# Side-chain recognition between an antibody Fv and a barstar domain-containing protein

The target is a barstar (barnase inhibitor) domain-containing protein from a Gammaproteobacteria bacterium, possibly a single domain of it.

Target sequence (residues cited without a prefix): MKLIVSTFLLIGSFSYAQFALADCNYPKMNMDFPNGATATMEEMVAAQTSFKAYNANMDAYLDCLDNELSQVSEELDIYPDIKKLNNQKYDAAVDVLTKAADEWNAAVRAYKAQ

Starting Fv (heavy chain H: and light chain L:, each numbered sequentially): VH: QVQLQESGPGLVKPSETLSLTCTVSGGSIDSSGQRWGWIRQPPGKGLEWIGSIDADENTNYNPSLKSRVTISVDTSKNQFSLKMNSMTAADTAVYYCARIHVRINVDYVGKPFFYFAYWGQGTLVTVSS VL: QSALTQPPSVSGAPGQRVAISCTGSSADIEAIYGVHWYQQLPRTAPKLLIYGNDERPSGVPDRFSGSQSGTSASLVITGLQPEDEADYFCQSNDGDTEYTVFGTGTKVTVL

The predicted pose of the binder on its target:
């Protein structure tokens, strides 16, 4: 698609944006959850800050997936395949977030039990 | 952007059953990470949640309405529906369908957020003889 | 079961700041764990304005802001404009039952 933008500028004035689908950037989890049973308050606060940032990036990823699907014409023969892939990405991201939230909750509960 | 459209009768007689359908476009109802809901608003009044459903047919209903409400999903048509039995004049309202986002609540341990991200335009249902 | 309490109305002149409170009853204080806000323009459907206490969806102007403290949440509109005249509703979930609870609604009047 990006090469089509270059050809478009050489051949005609059609907008590249009409034919480009921006890939949604899947955020990488760059953190480990602390062991709440041994963690300091400072370690828990740092982990919470990192998890809030990750969660916000995943919310943005989910919004990006919604936007991608909403811009695809439902009349296209390939629409069912695009919808299926979009659903798989969405559901996988929600699953990762849910599992991460369970780990965070376990760490917080263990910390409070110290 | 995901769009929702309510359809169904605008007039229902007392004691009869209301049947409404919500058609989803620009999005997918068969995503298990999302929920779909019905909300109503009597004229000049506030919003009342009716219930919700997900693609796996897990439902959650307002306890004050639960005995007469059924929400269902038809993933092949990208639709979900509301049936409400035993309608009375008190049920006269604008009925909305909505997409529910389920998100992680980092600041409150143990519970997710549930909010209504996208709403249909609403359909007025009048209960009158 | 119980609705979240909001003032029935607030008003302000163009350019002013207005705030709308959203409060659980003492019996429901622990049920508020994430407050969302909706704007309902006359004869239209509600529209999501703020979620998760303070997050703005794409396309919502930054003159709308939310906050939560204790058992109360607040929506603030700075630089009030005539098009902000609408009904505003808060919403949360009952944490123990996961039921949805809406606020009683606030009419904002632009003078």
């Amino acid at each position: 698609m990006k090469l089509i933008v270059s050809t478009f500028l050489l051949i005609g004035s059609f907008s590249y944006a009409q034919f480009a689908l921006a890939d949604c950037n899947y955020p990488k989890m760059n953190m480990d959850f602390p062991n709440g049973a041994t963690a300091t308050m400072e370690e828990m606060v740092a982990a919470q800050t990192s998890f809030k940032a990750y969660n916000a990036n995943m919310d943005a990823y989910l919004d990006c997936l919604d936007n991608e699907l909403s811009q695809v014409s439902e009349e296209l023969d390939i629409y069912p395949d695009i919808k299926k892939l979009n659903n798989q990405k969405y559901d996988a991201a929600v699953d990762v977030l849910t599992k991460a939230a369970d780990e965070w909750n376990a760490a917080v509960r263990a910390y409070k039990a110290q | 952007q995901v769009q929702l459209q309510e359809s169904g009768p605008g007039l229902v007689k007392p004691s009869e059953t209301l049947s409404l359908t919500c058609t989803v476009s620009g999005g997918s109802i068969d995503s298990s990470g999302q929920r779909w809901g019905w909300i109503r608003q009597p004229p000049g009044k506030g919003l009342e949640w009716i219930g919700s459903i997900d693609a796996d047919e897990n439902t959650n209903y307002n306890p004050s309405l639960k005995s007469r409400v059924t929400i269902s999903v038809d993933t092949s048509k990208n639709q979900f529906s509301l049936k409400m039995n035993s309608m009375t004049a008190a049920d006269t309202a604008v009925y909305y369908c909505a997409r529910i986002h389920v998100r992680i609540n980092v600041d409150y341990v143990g519970k997710p957020f549930f909010y209504f991200a996208y709403w249909g335009q609403g359909t007025l249902v009048t209960v009158s003889s | 079961q119980s609705a979240l309490t909001q003032p029935p109305s607030v008003s302000g002149a163009p350019g002013q700041r207005v705030a709308i409170s959203c409060t659980g009853s003492s019996a429901d204080i622990e049920a508020i764990y994430g407050v969302h806000w909706y704007q309902q323009l006359p004869r239209t459907a509600p529209k999501l304005l703020i979620y998760g206490n303070d997050e703005r969806p794409s396309g919502v102007p930054d003159r709308f802001s939310g906050s939560q403290s204790g058992t109360s949440a607040s929506l603030v509109i700075t630089g009030l404009q005539p098009e902000d005249e609408a009904d505003y509703f808060c919403q949360s979930n009952d944490g123990d039952t996961e039921y949805t609870v809406f606020g009683t609604g606030t009419k904002v009047t632009v003078l």

None of these binders has been made or assayed, and every structure and binding effect is a computed prediction.

1. When H:Gly27Thr is introduced into the starting design, predicted binding declines. The CDR-H1 glycine only grazes target Leu69 and Tyr79, whereas threonine hydrogen-bonds to Asp66. The new bond does not explain the loss, but a β-branched residue may strain a backbone suited to glycine. The starting design remains the baseline.

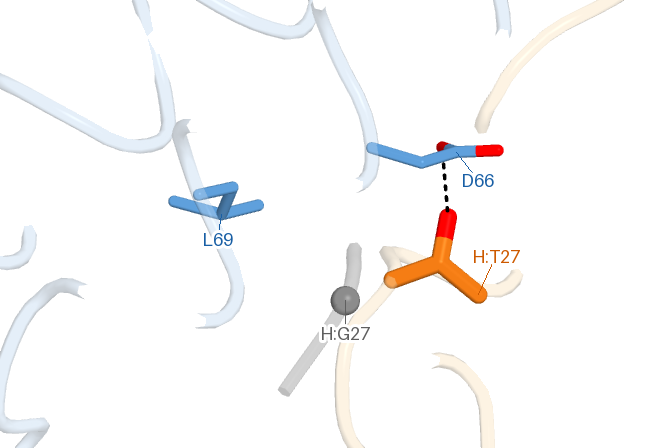
H:Gly27Thr near target Asp66 and Leu69, with the old side chain gray, the new one orange and target residues blue. In every panel, a dashed line is a polar contact in that particular model; the description keeps to bonds found in a majority of the models.

2. Predicted affinity for the H:Ser31Ile + H:Val106Ile + H:Tyr108Asp variant goes up, and it becomes the baseline. H:Ile31 trades a hydrogen bond to Asp91 for packing against Asn87 and Tyr90. In CDR-H3, H:Ile106 keeps valine's contacts with Phe51, Lys52 and Asn55 and adds a backbone hydrogen bond to Trp104, while neither residue at H:108 makes steady contact. Target Lys52 switches its salt bridge from H:Asp107 to L:Asp54. Greater nonpolar burial may help, although no substitution can be credited alone.

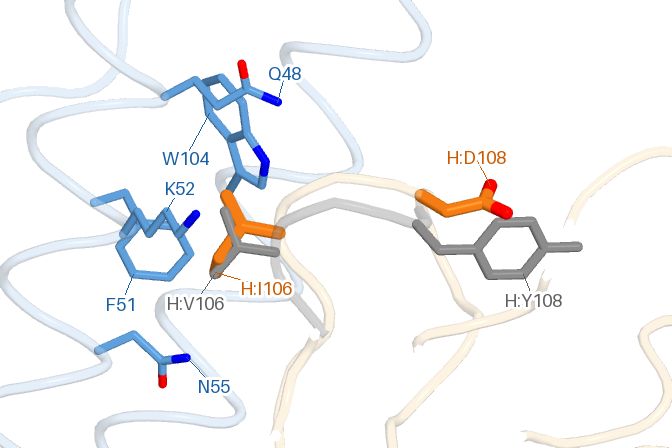
H:Val106Ile and H:Tyr108Asp with target Gln48, Phe51, Lys52, Asn55 and Trp104.

3. Once H:Tyr118Ser is in place, the binder is expected to bind far more loosely, with no reliable pose. Tyrosine's marginal contact with Asp66 cannot account for this, so its ring may instead support the base of CDR-H3. The baseline stands.

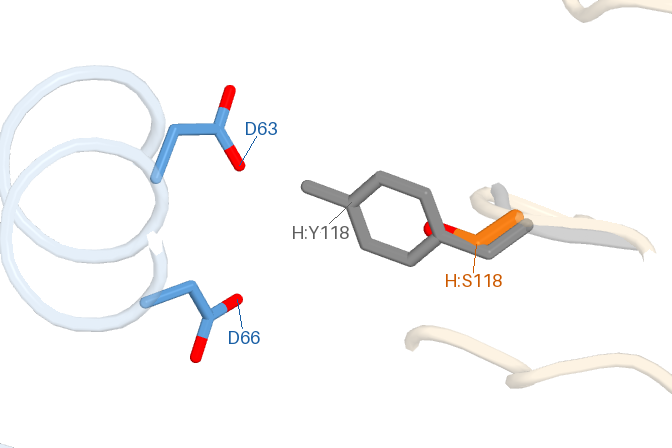
H:Tyr118Ser near target Asp63 and Asp66.

4. H:Gly27Ser + H:Arg103Lys is a large predicted loss for binding and is dropped. In the baseline, H:Gly27 brushes Leu69, and H:Arg103 forms a salt bridge with Asp59 and a hydrogen bond with Tyr90. The variant cannot be placed with confidence. Lysine keeps the charge but lacks arginine's branched array of hydrogen-bond donors, and H:27 has already resisted a side chain, so either change could be responsible.

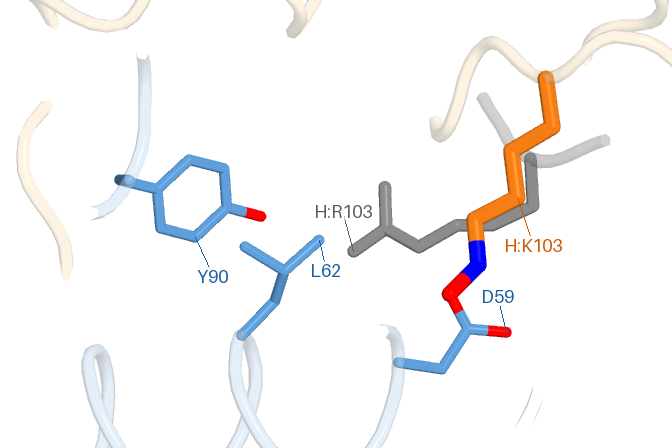
H:Arg103Lys with target Asp59, Leu62 and Tyr90.

5. When H:Gly110Ala is introduced, modelled binding improves, giving a new baseline. Glycine scarcely reaches Asn105, whereas alanine rests against Ala101 and hydrogen-bonds to Asn105 through its backbone. Elsewhere, H:Arg103 adds contact with Leu62 and a salt bridge to Asp63, while H:Ile104 leaves Ala101 and H:Ile106 loses its bond to Trp104. The methyl group probably fills a small space and stiffens CDR-H3.

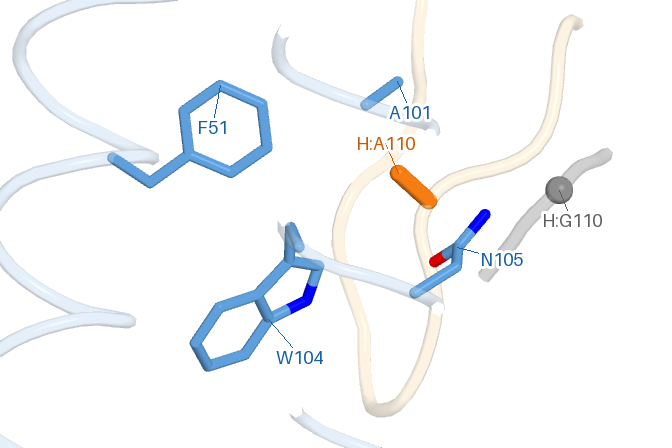
H:Gly110Ala with target Phe51, Ala101, Trp104 and Asn105, the old binder superimposed on the new pose.

6. Predicted affinity for the H:Ser28Pro + H:Ser32Thr variant goes down, and the baseline is kept. Proline lies against Leu69 and Lys83 but gives up serine's hydrogen bond to Asn87. Threonine retains a hydrogen bond to Asp91 but loses the backbone one. H:Asp30 also exchanges its backbone bond to Asn87 for a salt bridge with Lys83. The lost hydrogen bonds plausibly outweigh the new contacts.

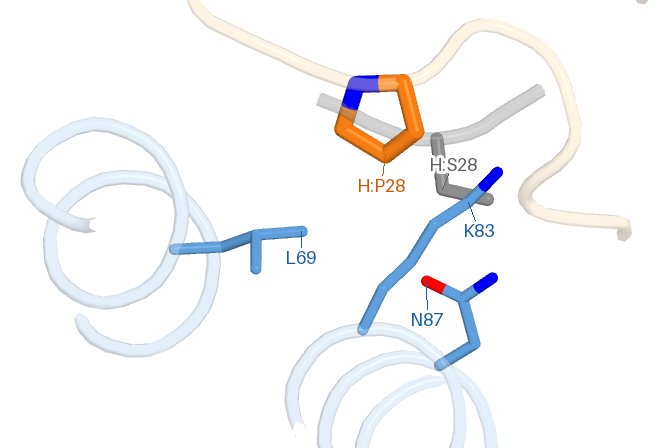
H:Ser28Pro with target Leu69, Lys83 and Asn87.

7. With H:Ile31Val + H:Asp108Phe + H:Val109Leu, the binder is predicted to bind much as before, and the baseline stays. H:Val31 still meets Asn87 and Tyr90. By now H:Asp108 has a backbone bond to Trp104 and a salt bridge with Lys112, and phenylalanine preserves only the former. H:Leu109 fits against Asn105 and Val108 more closely than valine does, perhaps offsetting the lost ion pair.

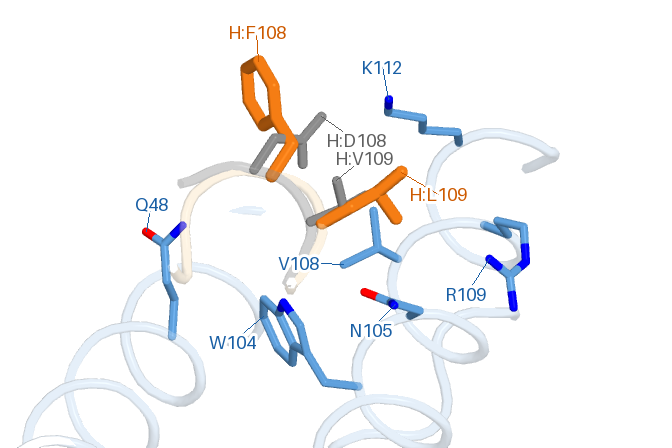
H:Asp108Phe and H:Val109Leu with target Trp104, Asn105, Val108 and Lys112.

8. H:Ser32Asn + H:Asp108Tyr is computed to be roughly binding-neutral and is not retained. H:Asn32 keeps the backbone bond to Asp91, replacing serine's other hydrogen bond with packing against Asp91 and Val94. H:Tyr108 holds the backbone bond to Trp104 and leans on Val108 and Lys112 in place of the salt bridge. Both positions appear able to trade polar contacts for packing.

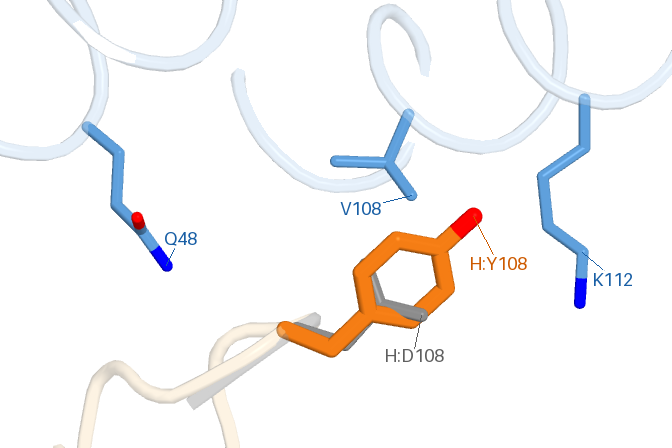
H:Asp108Tyr with target Gln48, Val108 and Lys112.

9. When H:Val109Glu + L:Tyr33Asn is introduced, predicted binding improves, and both substitutions are carried forward. H:Val109 only skims Trp104, Asn105 and Val108. Glutamate extends along Asn105, Val108 and Arg109 and forms a salt bridge with that arginine. Neither residue at L:33, in CDR-L1, makes steady contact, so the ion pair is the likelier cause, though it is not tested alone.

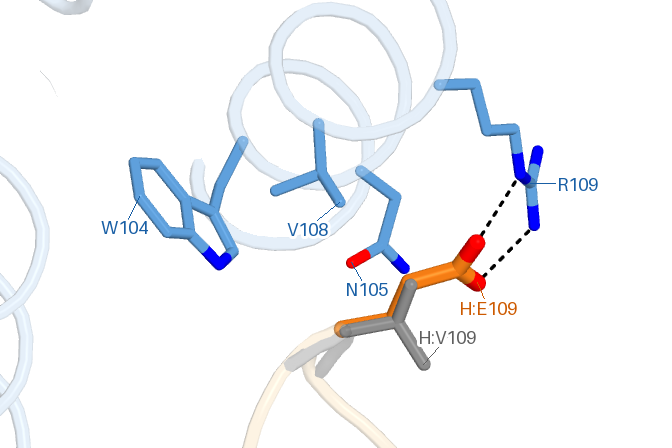
H:Val109Glu with target Trp104, Asn105, Val108 and Arg109.

10. Predicted affinity for the H:Ile104Leu + H:Ile106Lys + H:Glu109Gly variant falls sharply, leaving no dependable pose, and the baseline holds. H:Ile104 ordinarily contacts Leu97 and bonds to Asn55 through its backbone, while H:Ile106 covers Phe51, Lys52 and Asn55. A lysine there would bring positive charge beside target Lys52, and glycine at H:109 forfeits the Arg109 salt bridge. Any of the three changes may contribute.

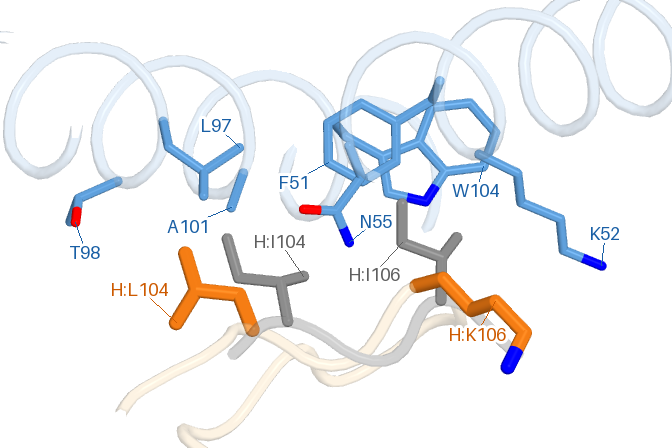
H:Ile104Leu and H:Ile106Lys with target Phe51, Lys52, Asn55 and Leu97.

11. Once H:Gly33Ala + H:His101Asn is in place, the binder is expected to bind more tightly, and this becomes the baseline. Glycine hardly touches Val94, whereas alanine nestles against Tyr90 and Val94 and makes a backbone bond to Asp91. H:101 stays peripheral, shifting from Asp63 and Asp66 toward Tyr90. L:Tyr51 gains contact with Asp59, while H:Ser32 and H:Gln34 each lose a hydrogen bond. The added methyl is a plausible, unproven source of the gain.

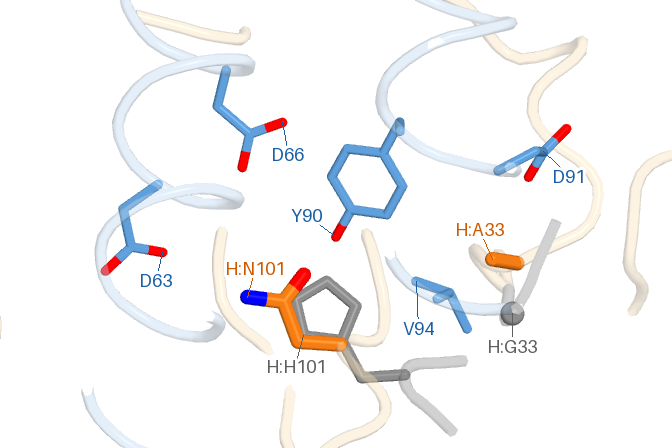
H:Gly33Ala and H:His101Asn with target Asp63, Asp66, Tyr90, Asp91 and Val94.

12. H:Ile29Val + H:Asp30Glu + H:Ser32Ala is about neutral for predicted binding and is set aside. H:29 has no steady target contact either way. The longer H:Glu30 forms a salt bridge with Lys83 but loses the backbone bond to Asn87, apparently an even exchange. H:Ala32 keeps the backbone bond to Asp91, which needs no hydroxyl.

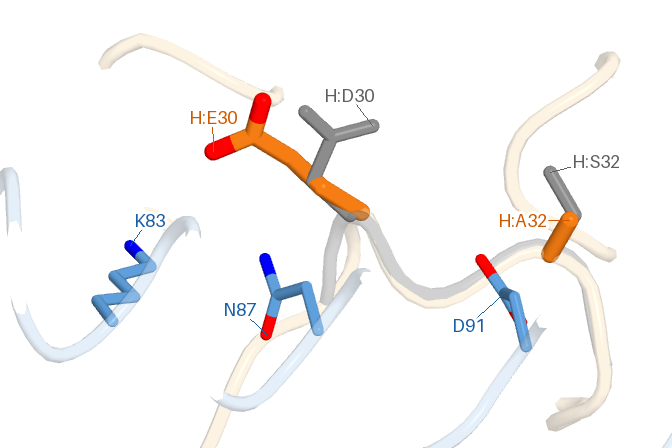
H:Asp30Glu and H:Ser32Ala with target Lys83, Asn87 and Asp91.

13. When H:Asp107Thr + L:Glu55Lys is introduced, modelled binding holds about steady, as does the baseline. H:107 bonds to Gln48 through its backbone with either side chain. The charge reversal in CDR-L2 brings only a glancing contact with Asp59, where there was no steady one, and no salt bridge.

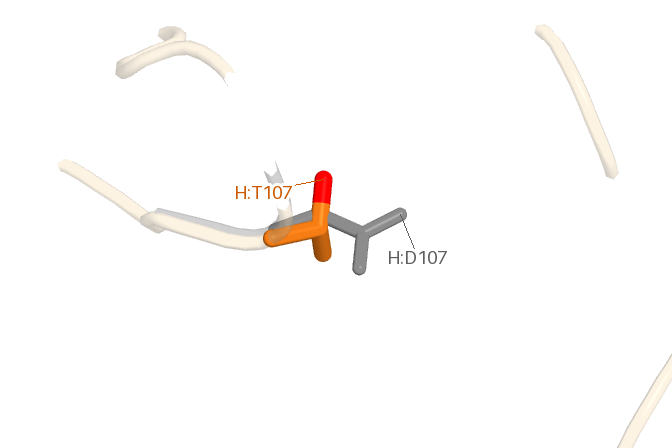
H:Asp107Thr, with no target residue near enough to be drawn.

14. Predicted affinity for the H:Asp30Glu + H:Ser32Ala variant stays about the same, and it is not adopted. Glutamate again trades the Asn87 bond for a Lys83 salt bridge, and alanine preserves the backbone bond to Asp91. The match with variant 12 suggests that H:Ile29Val matters little.

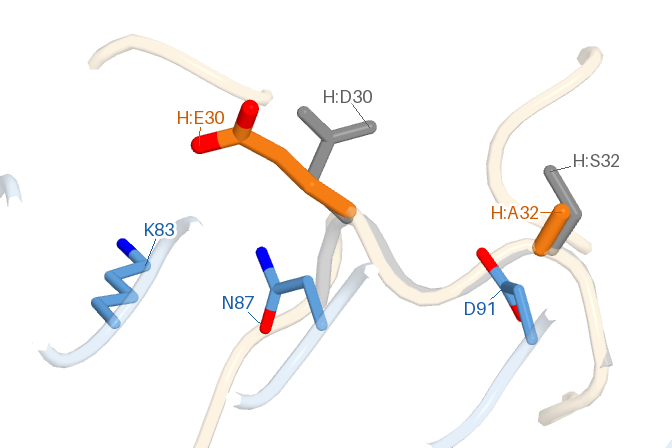
H:Asp30Glu and H:Ser32Ala beside target Lys83, Asn87 and Asp91.

15. With H:Asp30Glu + H:Gln34Leu, the binder is expected to bind about as before, leaving the baseline unchanged. This time glutamate loses the Asn87 bond without gaining a salt bridge, merely brushing Lys83, Asn87 and Asp91. Leucine sits against Tyr90 as glutamine does. A regained hydrogen bond from H:Ser32 to Asp91, and new H:Ile104 contacts with Phe51 and Asn55, may compensate.

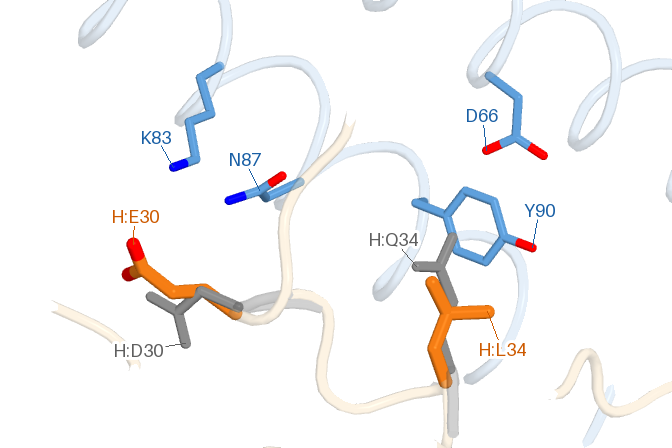
H:Asp30Glu and H:Gln34Leu with target Lys83, Asn87 and Tyr90.

16. H:Gln34Leu + H:Asn105Leu is predicted to be essentially binding-neutral and is not kept. Contact between H:34 and Tyr90 persists, apparently without needing an amide. H:105 makes no steady contact as asparagine or leucine, so its added hydrophobicity buys no interface.

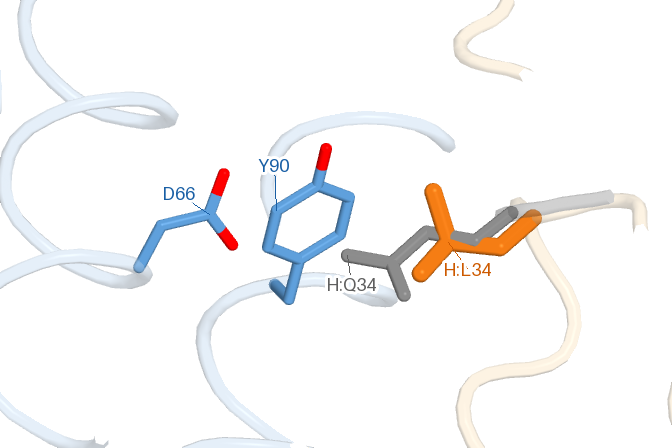
H:Gln34Leu with target Asp66 and Tyr90.

17. When H:Gln34Leu + H:Val102Leu + L:Thr100Leu is introduced, computed binding changes little, and the baseline stays. H:Leu34 again takes over glutamine's contact with Tyr90. H:102 goes from no steady contact to a faint one with Val94, and L:100, in CDR-L3, engages the target in neither form.

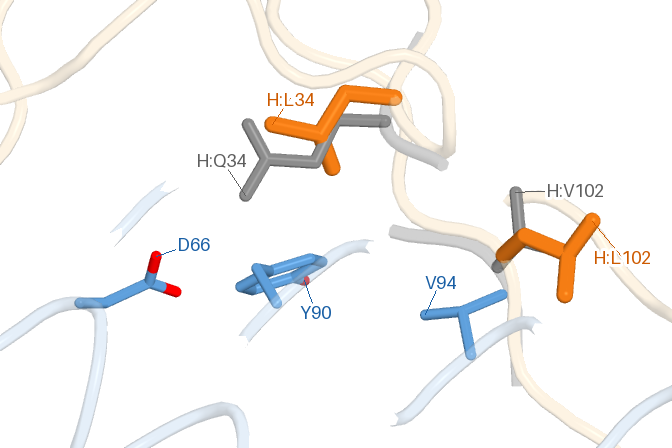
H:Gln34Leu and H:Val102Leu with target Tyr90 and Val94.

The best design is variant 11, which has a confidently modelled interface and is predicted to bind far better than the start. It carries H:Ser31Ile + H:Gly33Ala + H:His101Asn + H:Val106Ile + H:Tyr108Asp + H:Val109Glu + H:Gly110Ala + L:Tyr33Asn.

Final Fv: VH: QVQLQESGPGLVKPSETLSLTCTVSGGSIDISAQRWGWIRQPPGKGLEWIGSIDADENTNYNPSLKSRVTISVDTSKNQFSLKMNSMTAADTAVYYCARINVRINIDDEAKPFFYFAYWGQGTLVTVSS VL: QSALTQPPSVSGAPGQRVAISCTGSSADIEAINGVHWYQQLPRTAPKLLIYGNDERPSGVPDRFSGSQSGTSASLVITGLQPEDEADYFCQSNDGDTEYTVFGTGTKVTVL

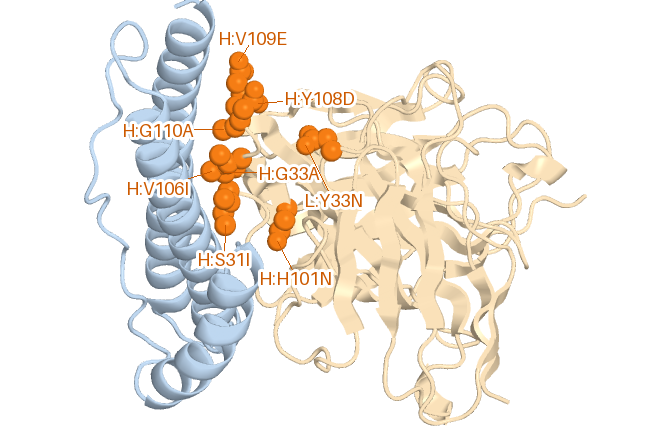
The final complex, with the target pale blue, the binder pale orange and side chains that differ from the start as orange spheres.

The predictions favor a binder that grips this largely helical surface with CDR-H1 and CDR-H3. In CDR-H1, they favor hydrogen bonds from H:Ser28 and the H:30 backbone to Asn87, and from the H:32 and H:33 backbones to Asp91. Nonpolar side chains belong beside Tyr90, with isoleucine or valine at H:31 and alanine at H:33.

In CDR-H3, the preferred pattern matches charges, with H:Arg99 facing Asp66, H:Arg103 facing Asp59 and Asp63, and H:Glu109 facing Arg109. Aliphatic residues supply the packing, with H:Ile104 at Leu97, H:Ile106 at Phe51 and H:Ala110 at Ala101. The side chains at H:34, H:107 and H:108 are more forgiving, and extra leucines away from the interface bring no predicted benefit.

The predictions disfavor replacing H:Gly27 or stripping the ring from H:Tyr118, although both touch the target only lightly. Proline at H:28, lysine at H:103 or H:106, and glycine at H:109 also look best avoided, though each is seen only alongside other substitutions.